The target is the lytic chitin monooxygenase of Enterococcus faecalis.

Target sequence: HGYVASPGSRAFFGSSAGGNLNTNVGRAQWEPQSIEAPKNTFITGKLASAGVSGFEPLDEQTATRWHKTNITTGPLDITWNLTAQHRTASWDYYITKNGWNPNQPLDIKNFDKIASIDGKQEVPNKVVKQTINIPTDRKGYHVIYAVWGIGDTVNAFYQAIDVNIQ

Starting nanobody, numbered sequentially along the chain: EVQLVESGGGVVQPGRSLRLSCAASGFALDDYAMHWVRQAPGKGLEWIGNISQLGDTAYNPSLKSLVTISRDDSTNTLYLQMNSLRAEDTAIYYCARFNGYDYRSSDLFAGLDSWGKGTLVTVSS

The two are predicted to dock like this:
């Protein structure tokens, strides 16, 4: 169990720990760390919830619905807070393509994979810090999709991250 | 019409390798996550692994390094490569299309909306 705390995920911003920057977020208000579903089974229009019951409000997708963290291209520091640590297969990161429509349901085919970090079947610390590289051709509203793949189960944890790339 | 047809099964000796194929029609393979599932005689369904719309693979940890999933989008064909086959790998092998996660049942297999008829692999010395 875990969530991305920096830049804050859509789910994390729905919680009090995330400052209540996103409202009407269902279970994410209480448990942004609990978005767990099988690996690689991305559902169009349900990427943010991963299809998990009670997280459906996260799947609303418009240009204005969600709080966005301002970032720049190039190196971006990612911080995960893990409430339950697990043997880890991988950390995978995707970002929306240029020309994506922010007013249409999220579809993984409108993302580029920008990083894959080997977890080496190790159990990470409760605070995980990683650096990824934001492509220099991205500007404006984008979604970063962060996936923590568990090494000894079929599951991963899913986090959508709304950013404004300056 | 959505159809999935597995092929490549048969009798093989232990220690050998085998590649199964799954020919898909009625949809593009890269529009869906595709899964391989098997069922040994008298046993329940066992998830082997999947391949995402973007080509990323994930495997049952107990089968990791023994199997490889790939797909050829130009022929709309999904593959399962199996290595170092053992008697316990005797099973009917299915390819299946994922079209939704059924979180009410907590059953991964309930999200698989289209299945092939399966192909039998018998590992026998």

All structures here are computed, and every verdict on binding is a prediction drawn from the modeled interface, not a measurement.

## Trial 1: N50Y, Q53W

Both substitutions put aromatics into CDR2. N50 hydrogen-bonds to target N40 and the K39 backbone, while Q53 bonds to the target's F42 backbone and rests against I108 and K109. The predicted loss is large, so the starting design remains the reference. No reliable pose emerges, perhaps because at least one ring is too bulky.

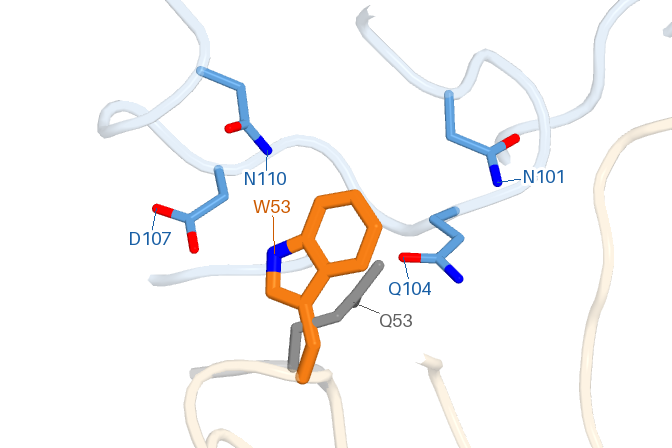
Q53W near target N101, Q104, D107 and N110, with the old side chain (gray) overlaid on the new pose, the new one orange and target residues blue. The close-ups each come from a single predicted structure, whose polar contacts are dashed; the text goes by what most predictions agree on, which may be fewer bonds.

## Trial 2: S52N, F98I, Y103P

S52 lies against target N40 and F42, F98 covers target T41 and I43, and Y103 grazes target G51. The set is predicted to be neutral and is dropped. N52 adds a hydrogen bond to target N40 and P103 meets target V52, possibly offsetting I98's loss of contact.

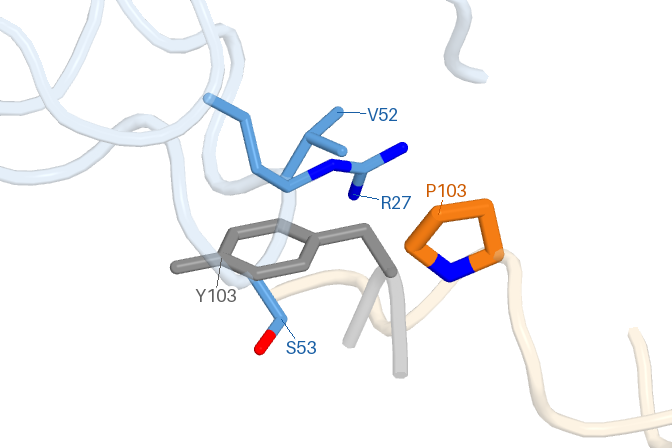
Y103P with target R27, V52 and S53.

## Trial 3: D31E, Q53T, Y101M, Y103H

D31 forms a salt bridge with target K109, Q53 holds the target's F42 backbone, and both tyrosines only brush the surface. This variant is a poorer predicted binder. The pose shifts and M101 and H103 find hydrogen bonds to target S53, but these apparently cannot repay the lost bridge and backbone bond.

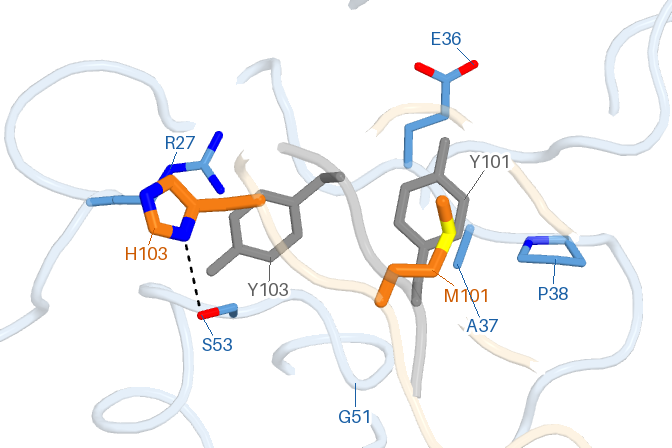
Y101M and Y103H with target R27, A37, P38, G51 and S53.

## Trial 4: G100Q, Y101G

Both CDR3 residues skim target I43, and Y101 also skims target G51. The pair brings a predicted gain and becomes the reference. Both new residues hydrogen-bond through their backbones to target K46, and Y103 now lies against target K46 and E56 and bonds to D59. Moving the glycine probably lets the loop settle closer, though neither substitution is tested alone.

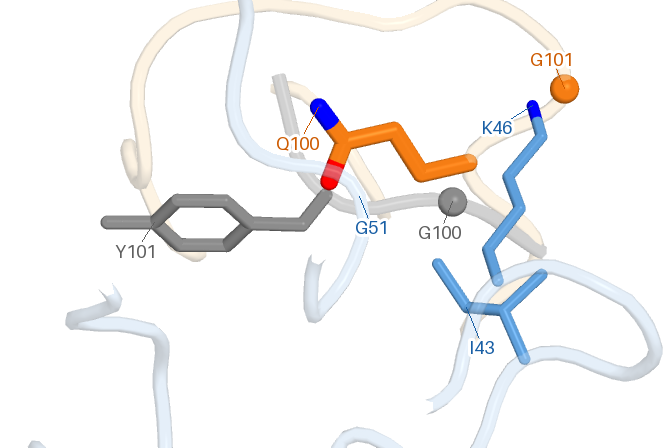
G100Q and Y101G with target I43, K46 and G51.

## Trial 5: N50Y, F98M

N50 bonds to target K39 and N40, and F98 sits over target T41 and I43. Replacing them is predicted to be very harmful, and the binder cannot be placed with confidence. N50Y, shared with trial 1, is the likelier culprit.

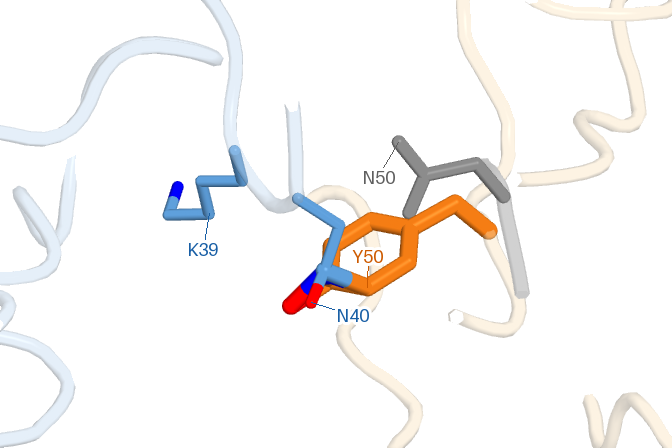
N50Y with target K39 and N40.

## Trial 6: F98T, Y103M

F98 contacts target T41 and I43, while Y103 spans target K46, G51, E56 and D59. Predicted binding is essentially unchanged, and the reference stays. T98 disengages, but M103 takes over its patch and Q100 bonds to the target's T44 backbone, which may compensate.

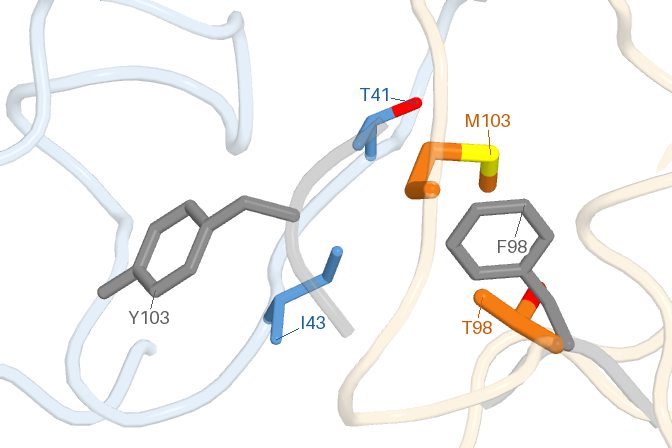
F98T and Y103M with target T41 and I43.

## Trial 7: D30E, T57Y, Q100F

D30 pairs with target K109, T57 grazes target N40, and Q100's backbone bonds to target K46. The result is a predicted loss. F100 keeps that bond and adds contact with target I43 and G51, and Y57 stays marginal. E30 loses the salt bridge despite keeping the charge, a plausible cause.

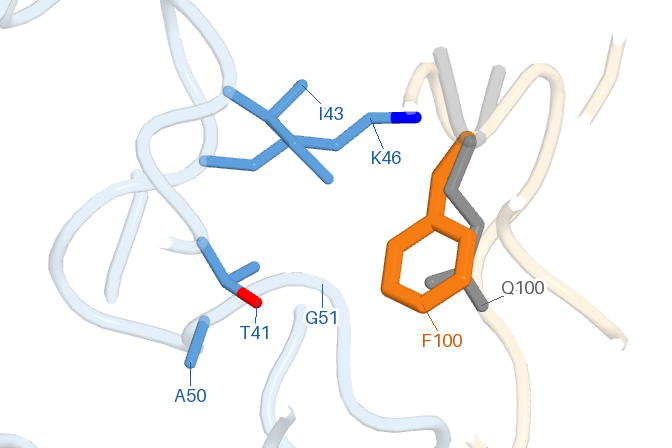
Q100F with target I43, K46 and G51.

## Trial 8: L54F, A58L, S106Q

L54 nestles against target Y94 and I108, A58 against target K39, and S106 against target A37. Enlarging all three is predicted to be strongly deleterious. Crowding is a reasonable guess, but there is no trustworthy pose to show where.

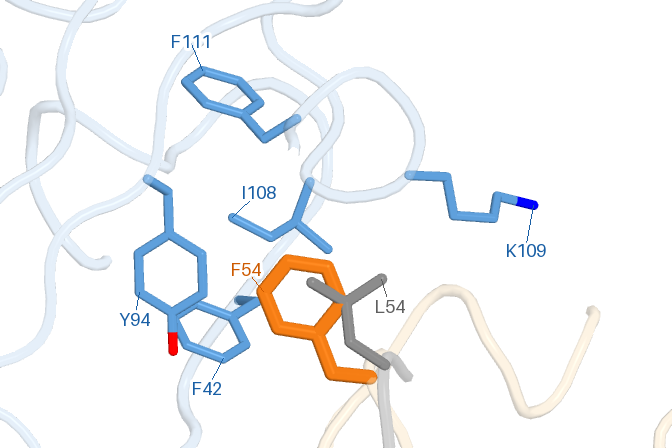
L54F with target F42, Y94, I108 and K109.

## Trial 9: F98I, Y103L, R104E, S106G

F98 touches target T41 and I43, Y103 bonds to target D59, R104 pairs backbones with target S53, and S106 meets target A37. Together the substitutions are predicted to be harmful. I98 keeps its contacts and L103 reaches target I43, but the D59 and S53 bonds disappear. Binder D102 gains a bridge to target K46 while nearing target E56, so repulsion may also contribute.

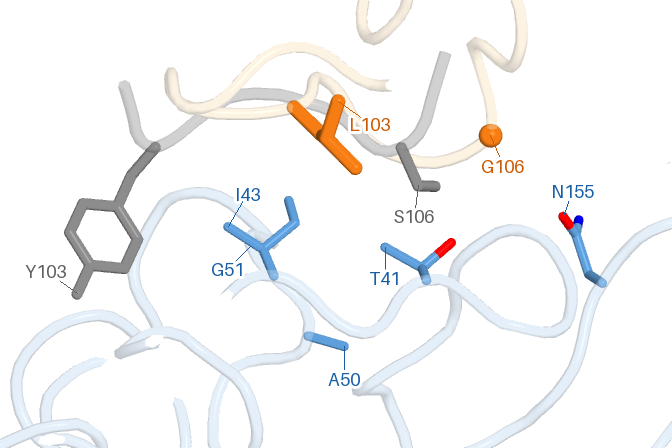
Y103L and S106G with target I43, G51 and N155.

## Trial 10: D56Y, D102E, Y103N

D56 bonds to target N40 and Y94 and bridges to K113. D102 skirts the target's K46–E56 patch, which Y103 occupies. The prediction is neutral, and nothing is kept. Y56 leans on target Y94 and K113, E102 stays peripheral, and N103 hydrogen-bonds to target K46, S53 and E56, seemingly an even trade.

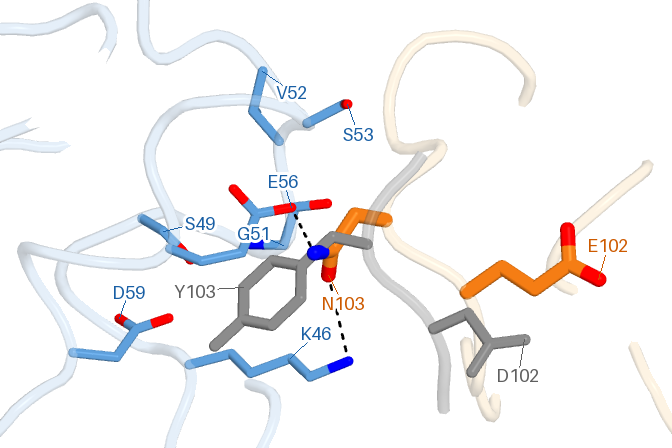
D102E and Y103N with target K46, G51, S53 and E56.

## Trial 11: Q53L, D56M, G101Q

Q53 bonds to the target's F42 backbone, D56 to target N40, Y94 and K113, and G101 to target K46. A much poorer predicted binder results. In a shifted pose, L53 and M56 make nonpolar contacts in place of side-chain bonds, and Q101 loses target K46. Since trial 10 tolerates losing D56, positions 53 and 101 are the stronger suspects.

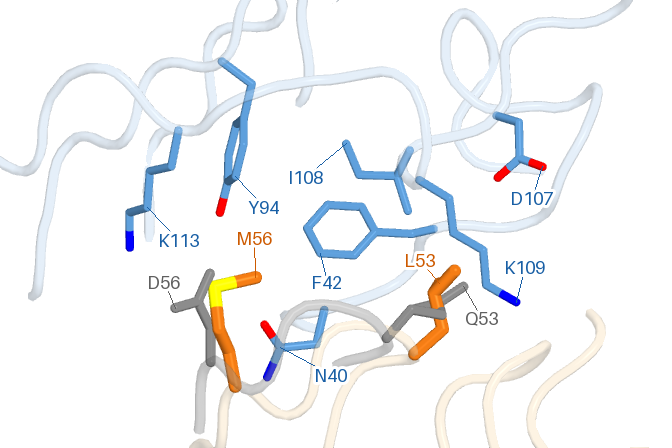
Q53L and D56M with target F42, Y94, I108 and K113.

## Trial 12: A28T, F98Q, D102Y, S105P

A28 has no lasting contact, F98 covers target T41 and I43, and D102 and S105 hardly reach the surface. A slight predicted gain makes this the new reference. Y102 takes over from Y103 on target K46, E56 and D59, and P105 meets target V52, while T28 and Q98 touch little or nothing. The new tyrosine or a stiffer loop could explain it.

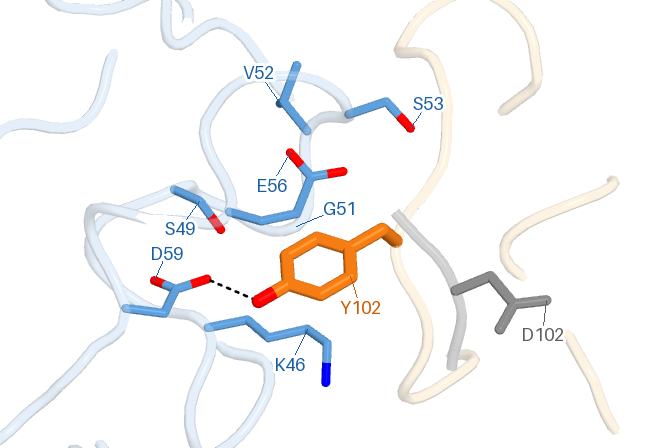
D102Y with target K46, G51, E56 and D59.

## Trial 13: L29I, G55E, R104D

L29 and G55 make no regular contact, and R104 now only brushes target S53. The substitutions are predicted to be harmless but are not carried forward. The new side chains are equally uninvolved, which probably explains why even a charge reversal passes.

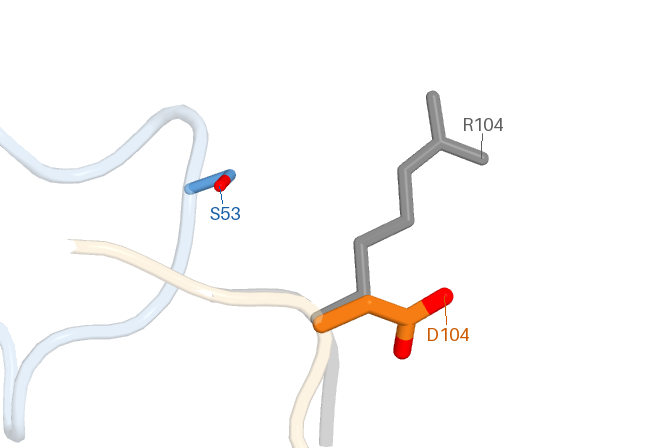
R104D with target S53.

## Trial 14: T28A, N99R, Q100E, S106G

T28 and S106 are off the interface, N99 grazes target I43, and Q100 contacts target I43 and K46. Predicted binding holds level, leaving the reference in place. E100 retains the bond to target K46, as F100 does in trial 7, suggesting that the backbone is what matters here.

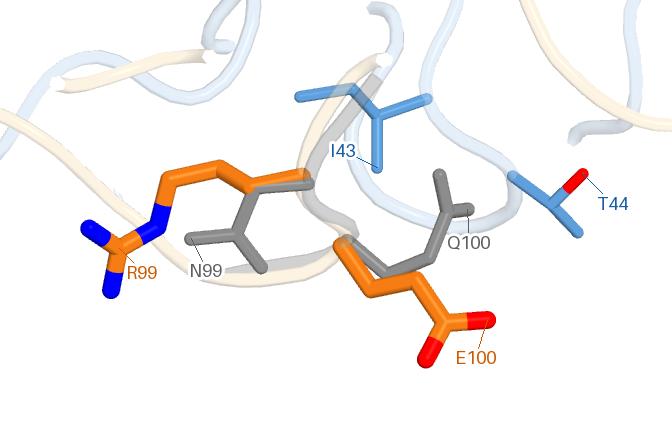
N99R and Q100E with target I43 and T44.

## Trial 15: N50W, L54M, A58H, G101Y

N50 and A58 both engage target K39, L54 meets target Y94, I108 and K109, and G101 lightly touches target I43, K46 and G51. The predicted loss is severe, with no dependable pose. A ring at position 50 is again suspect, although the other substitutions may share the blame.

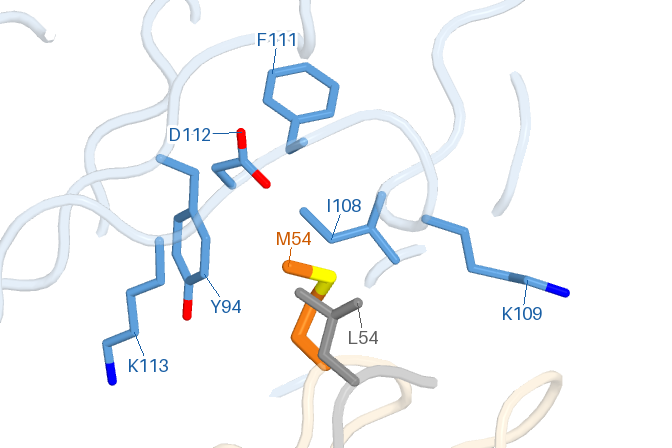
L54M with target Y94, I108 and K109.

## Trial 16: D30Y, T57N, P105H

D30 bridges to target K109, T57 skims target N40, and P105 rests on target V52. This combination is predicted to be neutral and is set aside. Y30 lies along target K109 and bonds to it through the backbone, while H105 bonds to target E36. These contacts may make up for the missing bridge.

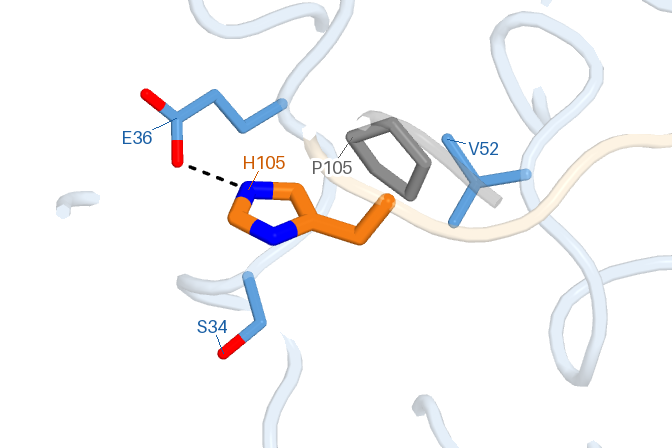
P105H with target S34, E36 and V52.

## Trial 17: N99R, R104D, L112F

N99 and R104 only graze target I43 and S53, respectively, and L112 has no stable contact. The trio is predicted to be slightly beneficial and becomes the reference. The new residues' own contacts don't explain why. The effect may be indirect, since Y103 gains a backbone bond to target S53 and P105 reaches target A37.

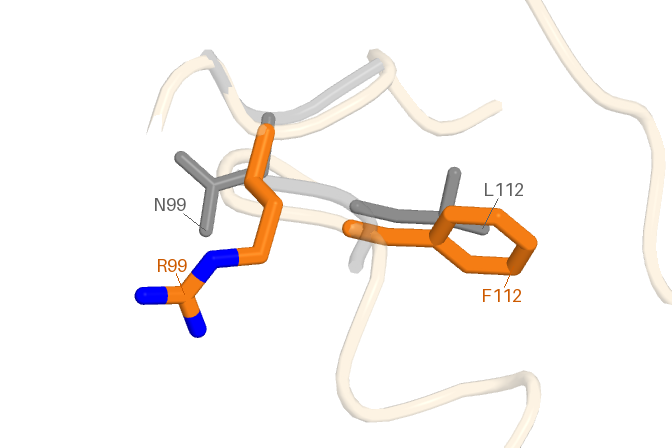
N99R and L112F, with no target residue close enough to draw.

## Trial 18: D31W, N50S, Y102R

D31 pairs with target K109, N50 bonds to target K39 and N40, and Y102 fills the target's K46, E56 and D59 patch. This is a far poorer predicted binder. W31 loses contact, S50 keeps only the bond to target N40, and R102 bridges to target E56 but gives up D59. Weakening three anchors probably outweighs the new ion pair.

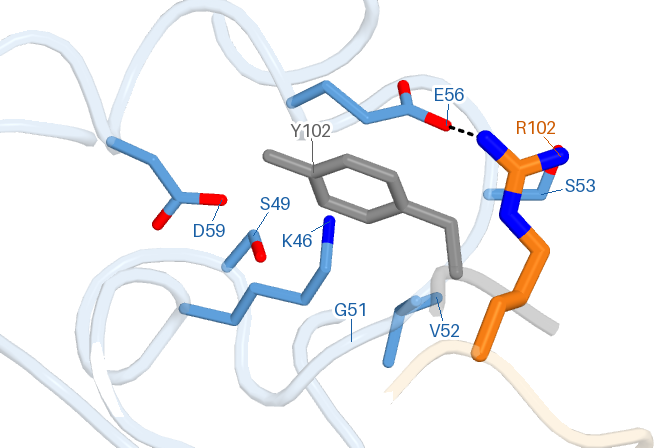
Y102R with target K46, S53, E56 and D59.

## Trial 19: D56S, R99W

D56 engages target N40, Y94 and K113, while R99 just reaches target I43. The predicted effect is negligible, and the reference stands. W99 stays peripheral. S56 releases target Y94 and K113 but adds a bond to N40, again suggesting that this salt bridge is replaceable.

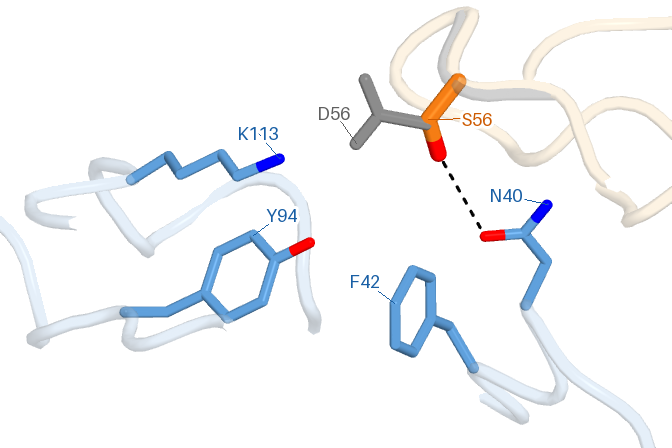
D56S with target N40, F42, Y94 and K113.

## The resulting design

The best design comes from trial 17 and is a far better predicted binder than the start, with a confidently modeled interface. It carries A28T, F98Q, N99R, G100Q, Y101G, D102Y, R104D, S105P and L112F.

Final sequence: EVQLVESGGGVVQPGRSLRLSCAASGFTLDDYAMHWVRQAPGKGLEWIGNISQLGDTAYNPSLKSLVTISRDDSTNTLYLQMNSLRAEDTAIYYCARQRQGYYDPSDLFAGFDSWGKGTLVTVSS

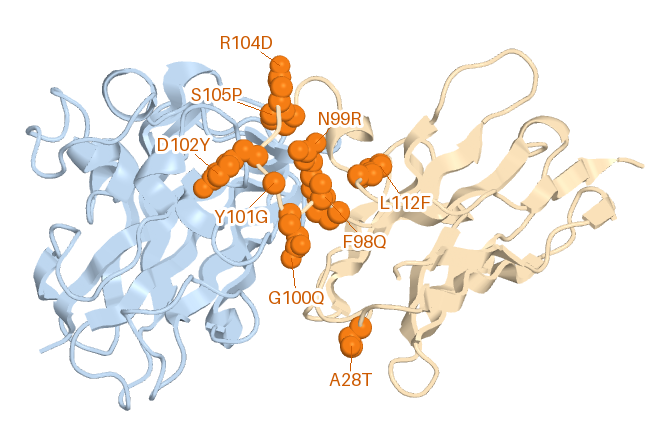
The final complex, with the target pale blue, the binder pale orange and substituted side chains as orange spheres.

## What this target wants

The predictions favor keeping the CDR2 core: a compact asparagine at 50 to hydrogen-bond with target K39 and N40, glutamine at 53 to reach the target's F42 backbone, and leucine at 54 and alanine at 58 for close packing. Aspartates at 30 and 31 suit target K109, although tyrosine at 30 is tolerated. Position 56 accepts serine or tyrosine, both of which keep its backbone bond to target N40.

In CDR3, they favor a backbone that bonds to target K46, G51 and S53, with glycine at 101, a tyrosine at 102 or 103 reaching target D59, and proline or histidine at 105. Positions 98, 99 and 104 are fairly permissive.

Avoid aromatics at 50 above all, and be wary of replacing D31, Q53 or G101 or adding bulk at 54 and 58. Each of these accompanies predicted losses, though always alongside other substitutions, so their individual roles remain inferences.